Researcher: The target is a rubrerythrin diiron-binding domain-containing protein from a candidate division WOR-3 bacterium: MFTQSEIINIAVAVEESGFEFYKEAEKIAPKELKEVFEFLAKEEIKHKELFEEILRGLKGQEERRINDEDYEQYVKAIGHLAVFKKNELKEKIASLNTPEKIISFAIEMEITSINYYTFLLEVEPEKNRPLLNQIIAEERKHLKTLTGILEKLQK

The starting design is a 66-residue minibinder: DRSLRIKELLILFAEIIQELADIILDIKKKSGGKDDEKAKKIIKILREIMRGMFEIQEKLIEELNQ

Computed backbone of the complex, before any changes:
Amino acid sequence: MFTQSEIINIAVAVEESGFEFYKEAEKIAPKELKEVFEFLAKEEIKHKELFEEILRGLKGQEERRINDEDYEQYVKAIGHLAVFKKNELKEKIASLNTPEKIISFAIEMEITSINYYTFLLEVEPEKNRPLLNQIIAEERKHLKTLTGILEKLQK
Amino acid sequence: DRSLRIKELLILFAEIIQELADIILDIKKKSGGKDDEKAKKIIKILREIMRGMFEIQEKLIEELNQ
């Protein structure tokens, strides 16, 4: 069972992990990919700040609990997959020793984020839906960029 | 290229998952929060589909990374 604050904190953690991933990927990336990863890192921190604003809006309010067993299982599965501890992330990036592997993992992260934020659409107040849809749309643009890069690398 | 086609499928799944979520929200809005057993059953089915598609995405991603 989760509060709204706990659910939004998972989103903040997802964006932080994405930011850290793209920041580290930029350091080891080939020259032609550094600008892409720098841009994606900036996008992730921007999304983190948006979720933090939602979280601040909950401060001092009595929070509802999400009391639906199907939702708890779904949230646990997605949250577990989308968040890395900092030391795990550095080890993961070190194991991604080709541009193709880095891009492929980035695609995984973006898909996982989109799925989690789609869940947020259902549980968040209607007033937050336009912001969530904007974030989801931006993540889909990231996917198109990343898949386009992967296609070129595999030719 | 099989790898790229599978990635395109994963992206399509994410789009479908979002459409299913939008349908759930639409059903909830039309019921006005009232206790409607038919609506609750449909919502449960839609959530099961979404979870299954997510699980398939996870498995396909694992296979692509091997």
């Amino acid at each position: 069972m989760f509060t709204q604050s706990e659910i939004i904190n998972i989103a903040v953690a997802v964006e932080e992990s994405g930011f850290e991933f793209y920041k580290e990927a930029e350091k080891i990336a080939p020259k032609e990919l550094k600008e892409v990863f720098e841009f994606l890192a900036k996008e992730e921190i921007k999304h983190k700040e948006l979720f933090e604003e939602i979280l601040r809006g909950l401060k001092g309010q009595e929070e509802r609990r999400i009391n639906d067993e199907d939702y708890e299982q779904y949230v646990k599965a997605i949250g577990h997959l989308a968040v890395f501890k900092k030391n795990e992330l550095k080890e993961k990036i070190a194991s991604l020793n080709t541009p193709e592997k880095i891009i492929s993992f980035a695609i995984e992260m973006e898909i996982t984020s989109i799925n989690y934020y789609t869940f947020l659409l259902e549980v968040e107040p209607e007033k937050n839906r336009p912001l969530l849809n904007q974030i989801i749309a931006e993540e889909r643009k990231h996917l198109k960029t990343l898949t386009g890069i992967l296609e070129k690398l595999q030719k | 290229d099989r790898s790229l086609r599978i990635k395109e499928l994963l992206i399509l799944f994410a789009e479908i998952i979002q459409e299913l979520a939008d349908i759930i929200l639409d059903i909830k809005k039309k019921s006005g929060g009232k206790d409607d057993e038919k609506a609750k059953k449909i919502i449960k089915i839609l959530r099961e589909i979404m979870r299954g598609m997510f699980e398939i995405q996870e498995k396909l991603i694992e296979e692509l990374n091997q």

How does it sit?

Modeller: Two binder helices lie against a mostly helical surface. The first runs from the target's Glu151 past Arg140 to Glu122, and the second returns from Asp68 past Asn115 to Glu108. All structures and outcomes here are computed, with none measured experimentally.

Researcher: Take the binder's second helix. What about leucine in place of Arg47 and isoleucine in place of Glu58?

Modeller: Arg47 forms salt bridges with the target's Asp68 and Glu122 and hydrogen-bonds to Tyr71, while Glu58 rests on Leu81. Predicted affinity is lower, with no reliable pose. Losing the charge between two acids may explain it.

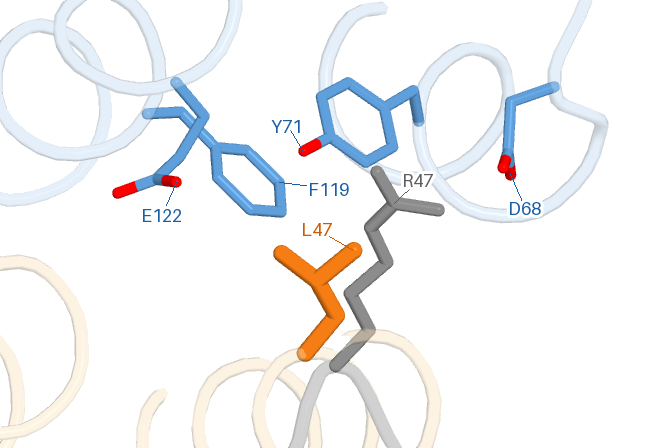
Leucine in place of Arg47 near Asp68, Tyr71 and Glu122, with the old side chain gray, the new orange and target residues blue. These views use one predicted model apiece and draw its polar contacts as dashes; only those that persist from model to model count as bonds in the text.

Researcher: Methionine in place of both Gln18 and Leu25, glycine in place of Asp22, and tyrosine in place of Gln57?

Modeller: On the target, Gln18 hydrogen-bonds to Asn133 and Arg140, and Gln57 to Asn115. Leu25 covers Leu121, Glu122 and Arg129, and Asp22 grazes Leu121. The modelled interface deteriorates and its placement becomes uncertain. Lost hydrogen bonds or a glycine-weakened helix could be responsible.

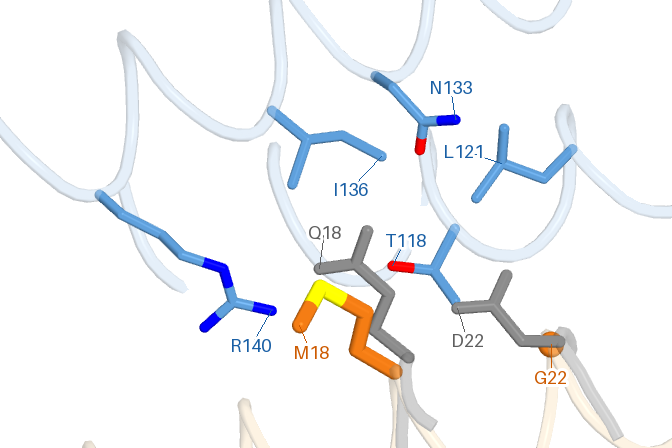
Methionine in place of Gln18 and glycine in place of Asp22, overlaid on the earlier pose near Leu121, Asn133 and Arg140.

Researcher: Tryptophan in place of Glu15, with threonine in place of Gln18?

Modeller: Both original residues contact the target's Arg140. The pair is expected to hurt, and no dependable pose emerges. Threonine may be too short for glutamine's hydrogen bonds, or tryptophan too bulky.

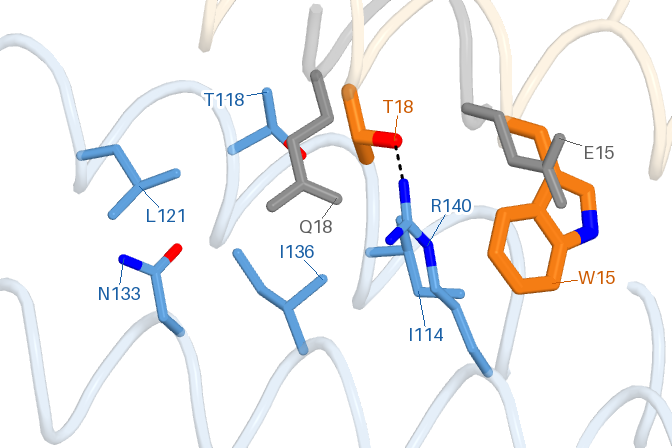
Tryptophan in place of Glu15 and threonine in place of Gln18, near Asn133 and Arg140.

Researcher: Tyrosine in place of Ala14 and phenylalanine in place of Ile24?

Modeller: Ala14 has a backbone hydrogen bond to the target's Arg140, and Ile24 leans on Glu122. This is computed to be unfavorable, leaving the arrangement unresolved. Either ring might crowd the interface.

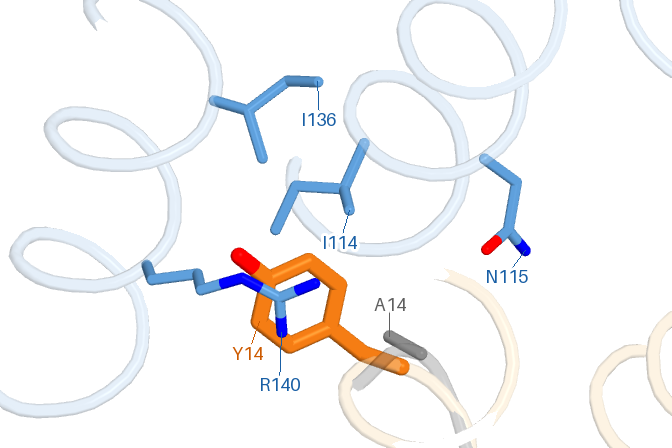
Tyrosine in place of Ala14, overlaid on the earlier pose near Ile114 and Arg140.

Researcher: Glutamine in place of Ile11?

Modeller: Ile11 sits against the target's Leu143. Predicted affinity drops, without a trustworthy pose. A polar amide probably suits that hydrophobic partner poorly.

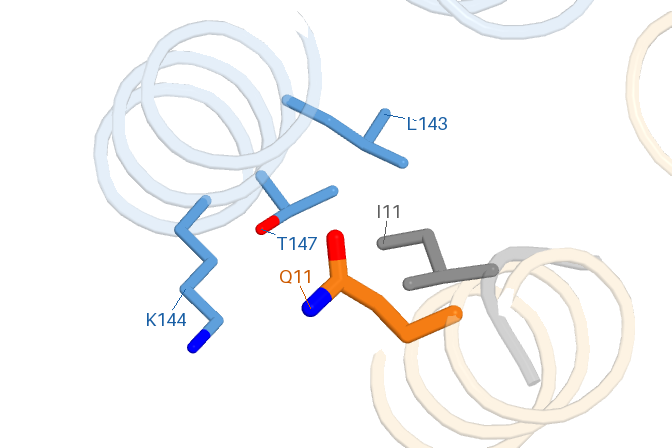
Glutamine in place of Ile11, near Leu143 and Thr147.

Researcher: Serine in place of both Asp1 and Glu15, alanine in place of Leu25, and leucine in place of Phe54?

Modeller: Asp1 brushes the target's Gln154, Glu15 meets Arg140, Leu25 covers Leu121, and Phe54 contacts Tyr74, Ile78 and Asn115. Together the mutations are expected to hurt, and the docking is uncertain. Shrinking several side chains may remove too much packing.

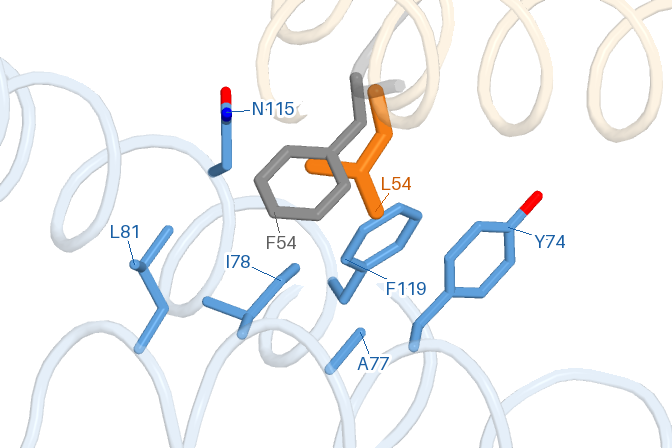
Leucine in place of Phe54, near Tyr74, Ile78 and Asn115.

Researcher: Alanine in place of Ser3, tyrosine in place of Glu58, and leucine in place of both Arg47 and Ile61?

Modeller: Ser3 skims the target's Gln154, Glu58 meets Leu81, Ile61 meets Glu108, and Arg47 bridges Asp68 and Glu122. The modelled interface deteriorates, with no convincing placement. Arginine's loss is again a suspect, though not isolated.

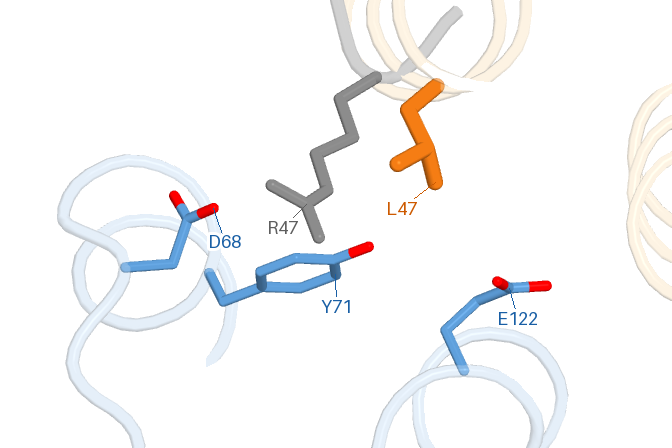
Leucine in place of Arg47, near Asp68, Tyr71 and Glu122.

Researcher: Aspartate in place of Glu15 and phenylalanine in place of Ile61?

Modeller: The originals lie against the target's Arg140 and Glu108, respectively. Predicted affinity is essentially unchanged, so neither mutation is kept. Asp15 forms a salt bridge with Arg140, and Phe61 also reaches Ile111. Losses may offset this: the binder's Leu10 leaves Ile111, Ala14 loses its hydrogen bond, and Gln18 releases Asn133.

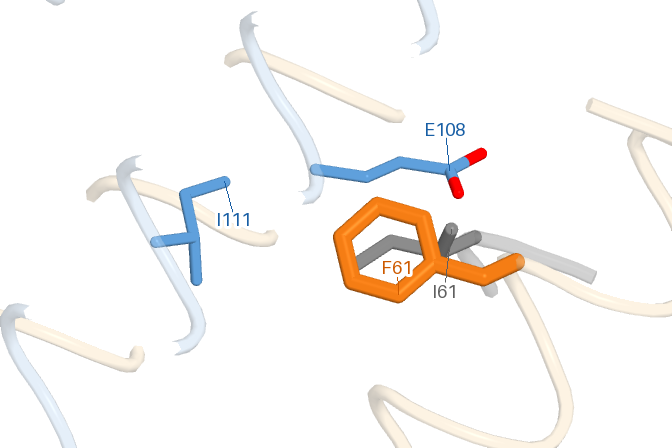
Phenylalanine in place of Ile61, near Glu108 and Ile111.

Researcher: Methionine in place of Arg47?

Modeller: Arg47 ties together the target's Asp68, Tyr71 and Glu122. This single mutation is computed to be unfavorable, yielding no credible pose. Methionine is long but uncharged, which suggests that the positive, hydrogen-bonding tip matters.

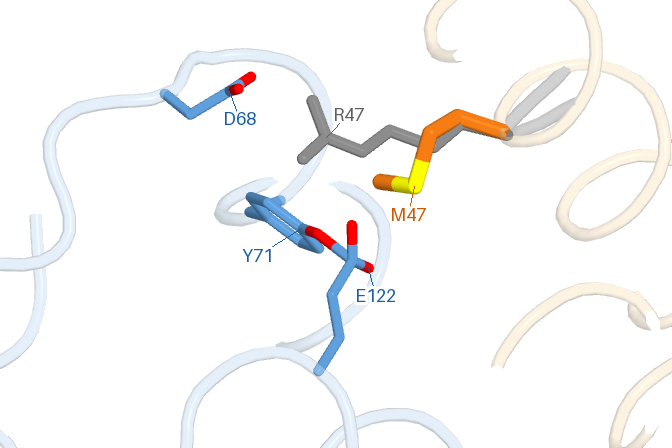
Methionine in place of Arg47, overlaid on the earlier pose near Asp68, Tyr71 and Glu122.

Researcher: Alanine in place of Leu4, aspartate in place of Lys44, tryptophan in place of Arg51, and phenylalanine in place of Gln57?

Modeller: Leu4 rests on the target's Glu151, Lys44 and Arg51 graze Asp70, and Gln57 hydrogen-bonds to Asn115. Predicted affinity is lower and the pose doubtful. Charge repulsion near Asp70 or the lost hydrogen bond could contribute.

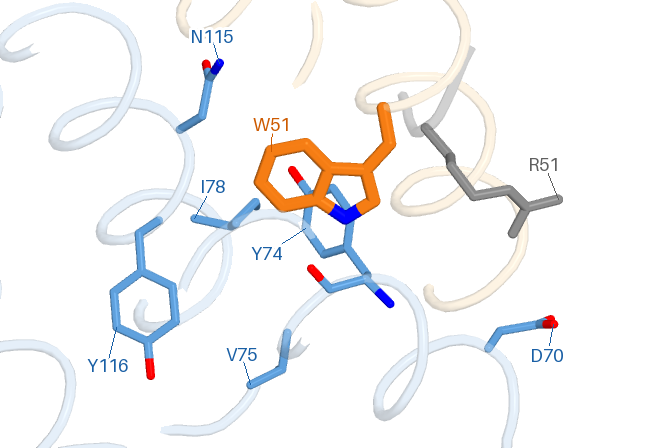
Tryptophan in place of Arg51, overlaid on the earlier pose near Asp70 and Tyr74.

Researcher: Threonine in place of Ala21 and phenylalanine in place of Ile61?

Modeller: Ala21 hardly reaches the target's Thr118, and Ile61 contacts Glu108. The modelled interface improves greatly, making this variant the current lead. Thr21 settles on Thr118 and Phe61 adds Ile111, although the binder's Leu10 leaves Ile111 and Gln18 leaves Ile136. Phe61 brought no net gain alongside Asp15, so threonine filling a gap may be important, but neither mutation appears alone.

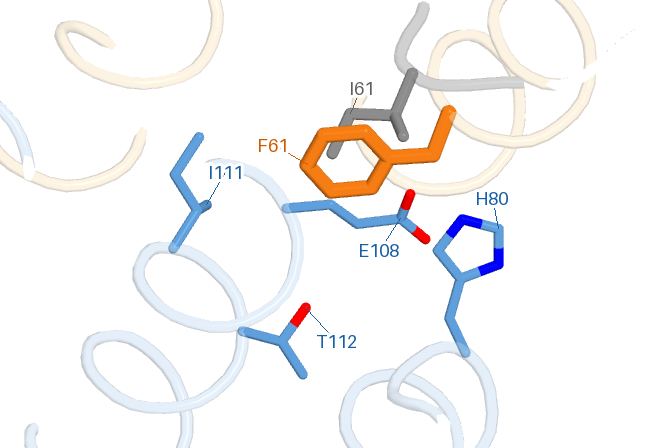
Phenylalanine in place of Ile61, near Glu108, Ile111 and Thr112.

Researcher: Isoleucine in place of Lys28?

Modeller: Lys28 forms a salt bridge with the target's Glu122. The mutation is expected to hurt. Ile28 finds no lasting contact and the binder shifts, bringing its Arg51 onto the target's Tyr74. The charge pair probably helps position this lead.

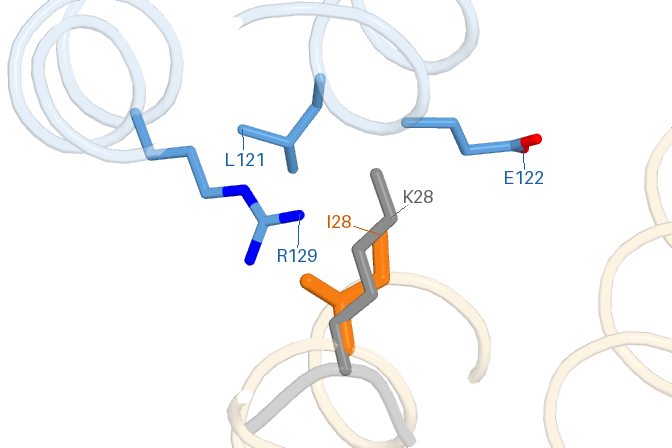
Isoleucine in place of Lys28 near Glu122 and Arg129, with the old binder overlaid on the new pose.

Researcher: Leucine in place of Ile17 and methionine in place of Gln18?

Modeller: In the current lead, Ile17 skims the target's Asn115 and Thr118, while Gln18 contacts Thr118 and hydrogen-bonds to Arg140. Predicted affinity is much lower. Leu17 stays marginal, and Met18 lies against Thr118, Ile136 and Arg140. The binder's Glu15 gains a salt bridge to Arg140, but Leu25 leaves Arg129. Added packing may not replace the hydrogen bond.

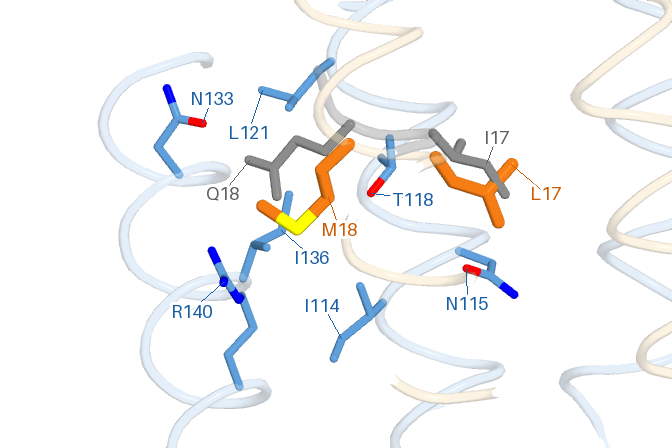
Leucine in place of Ile17 and methionine in place of Gln18, near Thr118, Ile136 and Arg140.

Researcher: Lysine in place of Met50?

Modeller: Met50 only brushes the target's Tyr74. The mutation is computed to be favorable and joins the current lead. Lys50 hydrogen-bonds to Tyr71, lies along Phe119 and forms a salt bridge with Glu122. Its hydrocarbon stem and charged tip seem to match this aromatic, acidic patch.

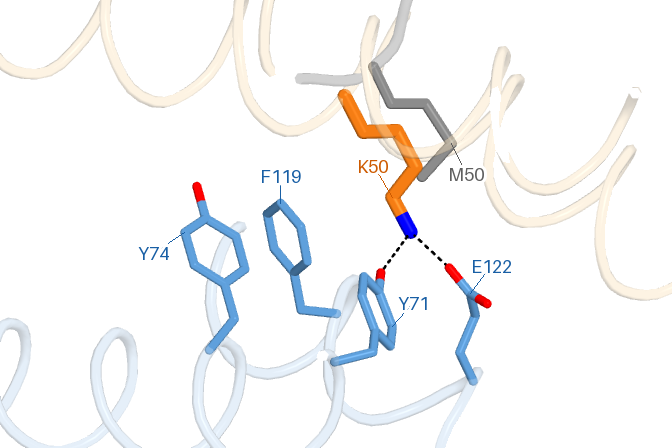
Lysine in place of Met50, near Tyr71, Phe119 and Glu122.

Researcher: Lysine in place of Ser3, phenylalanine in place of Lys7, tyrosine in place of Gln18, and leucine in place of Phe54?

Modeller: Ser3 has no stable partner. Lys7 contacts the target's Ser104, Ile107 and Leu150, Gln18 meets Thr118 and Arg140, and Phe54 covers Ile78, Leu81, Asn115 and Phe119. The modelled interface improves, and all four enter the current lead.

Lys3 hydrogen-bonds to Ser104, and Phe7 gives lysine's largely hydrophobic partners a nonpolar ring. Tyr18 spans Thr118, Leu121 and Ile136 and hydrogen-bonds to Asn133. These gains may outweigh Leu54 giving up Leu81 and Ala14 losing its hydrogen bond, though individual credit is unclear.

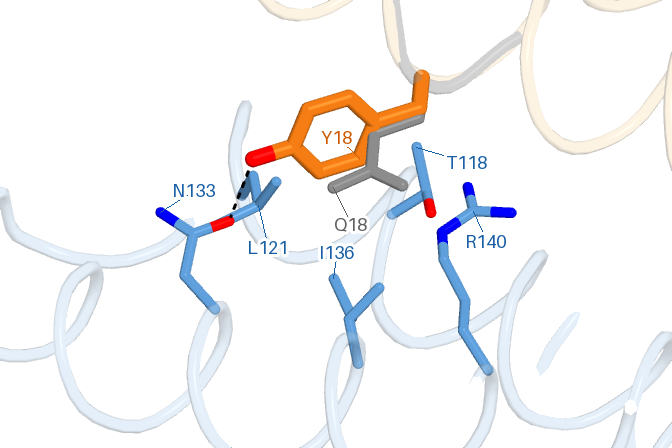
Tyrosine in place of Gln18, near Thr118, Leu121, Asn133 and Ile136.

Researcher: Isoleucine in place of Tyr18 and aspartate in place of Leu25?

Modeller: Both originals cover the target's Leu121, with Tyr18 also bonding to Asn133 and Leu25 reaching Glu122 and Arg129. The pair is computed to be strongly unfavorable. Ile18 contacts Ile114, Ile136 and Arg140, Asp25 forms a salt bridge with Arg129, and other contacts along the helix rearrange. Uncovering Leu121 and losing the Asn133 bond probably cost more than the new contacts return.

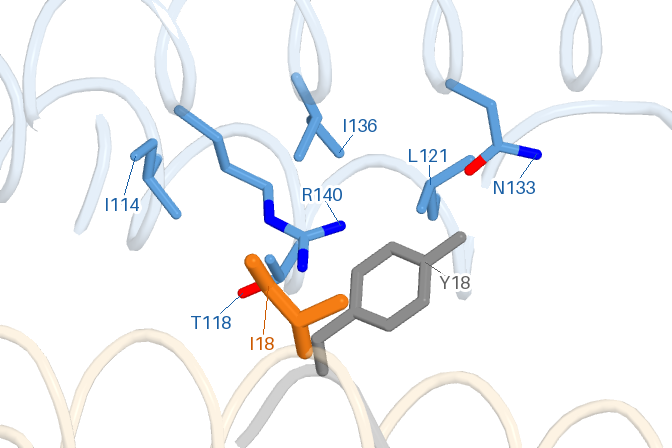
Isoleucine in place of Tyr18, near Ile114, Leu121, Asn133 and Ile136.

Researcher: Which design is best overall?

Modeller: The one carrying Lys3, Phe7, Tyr18, Thr21, Lys50, Leu54 and Phe61, with a confidently modelled interface and much higher predicted affinity than the start: DRKLRIFELLILFAEIIYELTDIILDIKKKSGGKDDEKAKKIIKILREIKRGMLEIQEKLFEELNQ

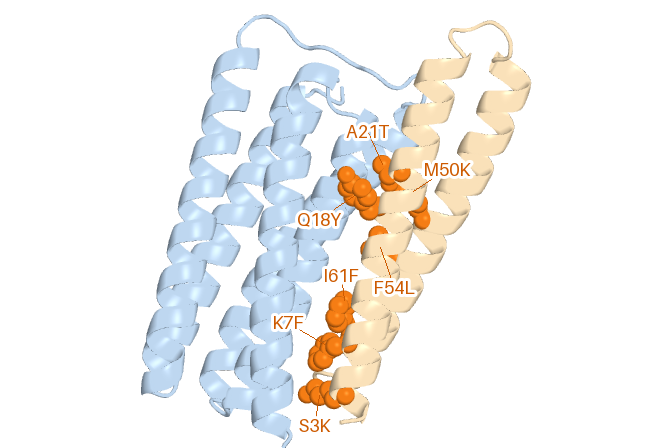
The final complex, with the target pale blue, the binder pale orange and mutated side chains as orange spheres.

Researcher: What does this target want from a binder?

Modeller: Single mutations give the clearest evidence. The predictions favor positive binder side chains at 47 and 50, facing the target's acidic patch around Glu122, and a hydrophobic one at 11 against Leu143. They also favor lysine over isoleucine at 28, although its salt bridge is absent from the final model.

Combined mutations suggest a ring with a hydrogen-bonding tip at binder position 18, threonine at 21, hydrophobic packing at 7, 25, 54 and 61, and polar partners at 3 and 57 for the target's Ser104 and Asn115. The predictions argue against removing the charge at 47 or making 11 polar and, less firmly, against nonpolar residues at 18 or small or acidic ones at 25.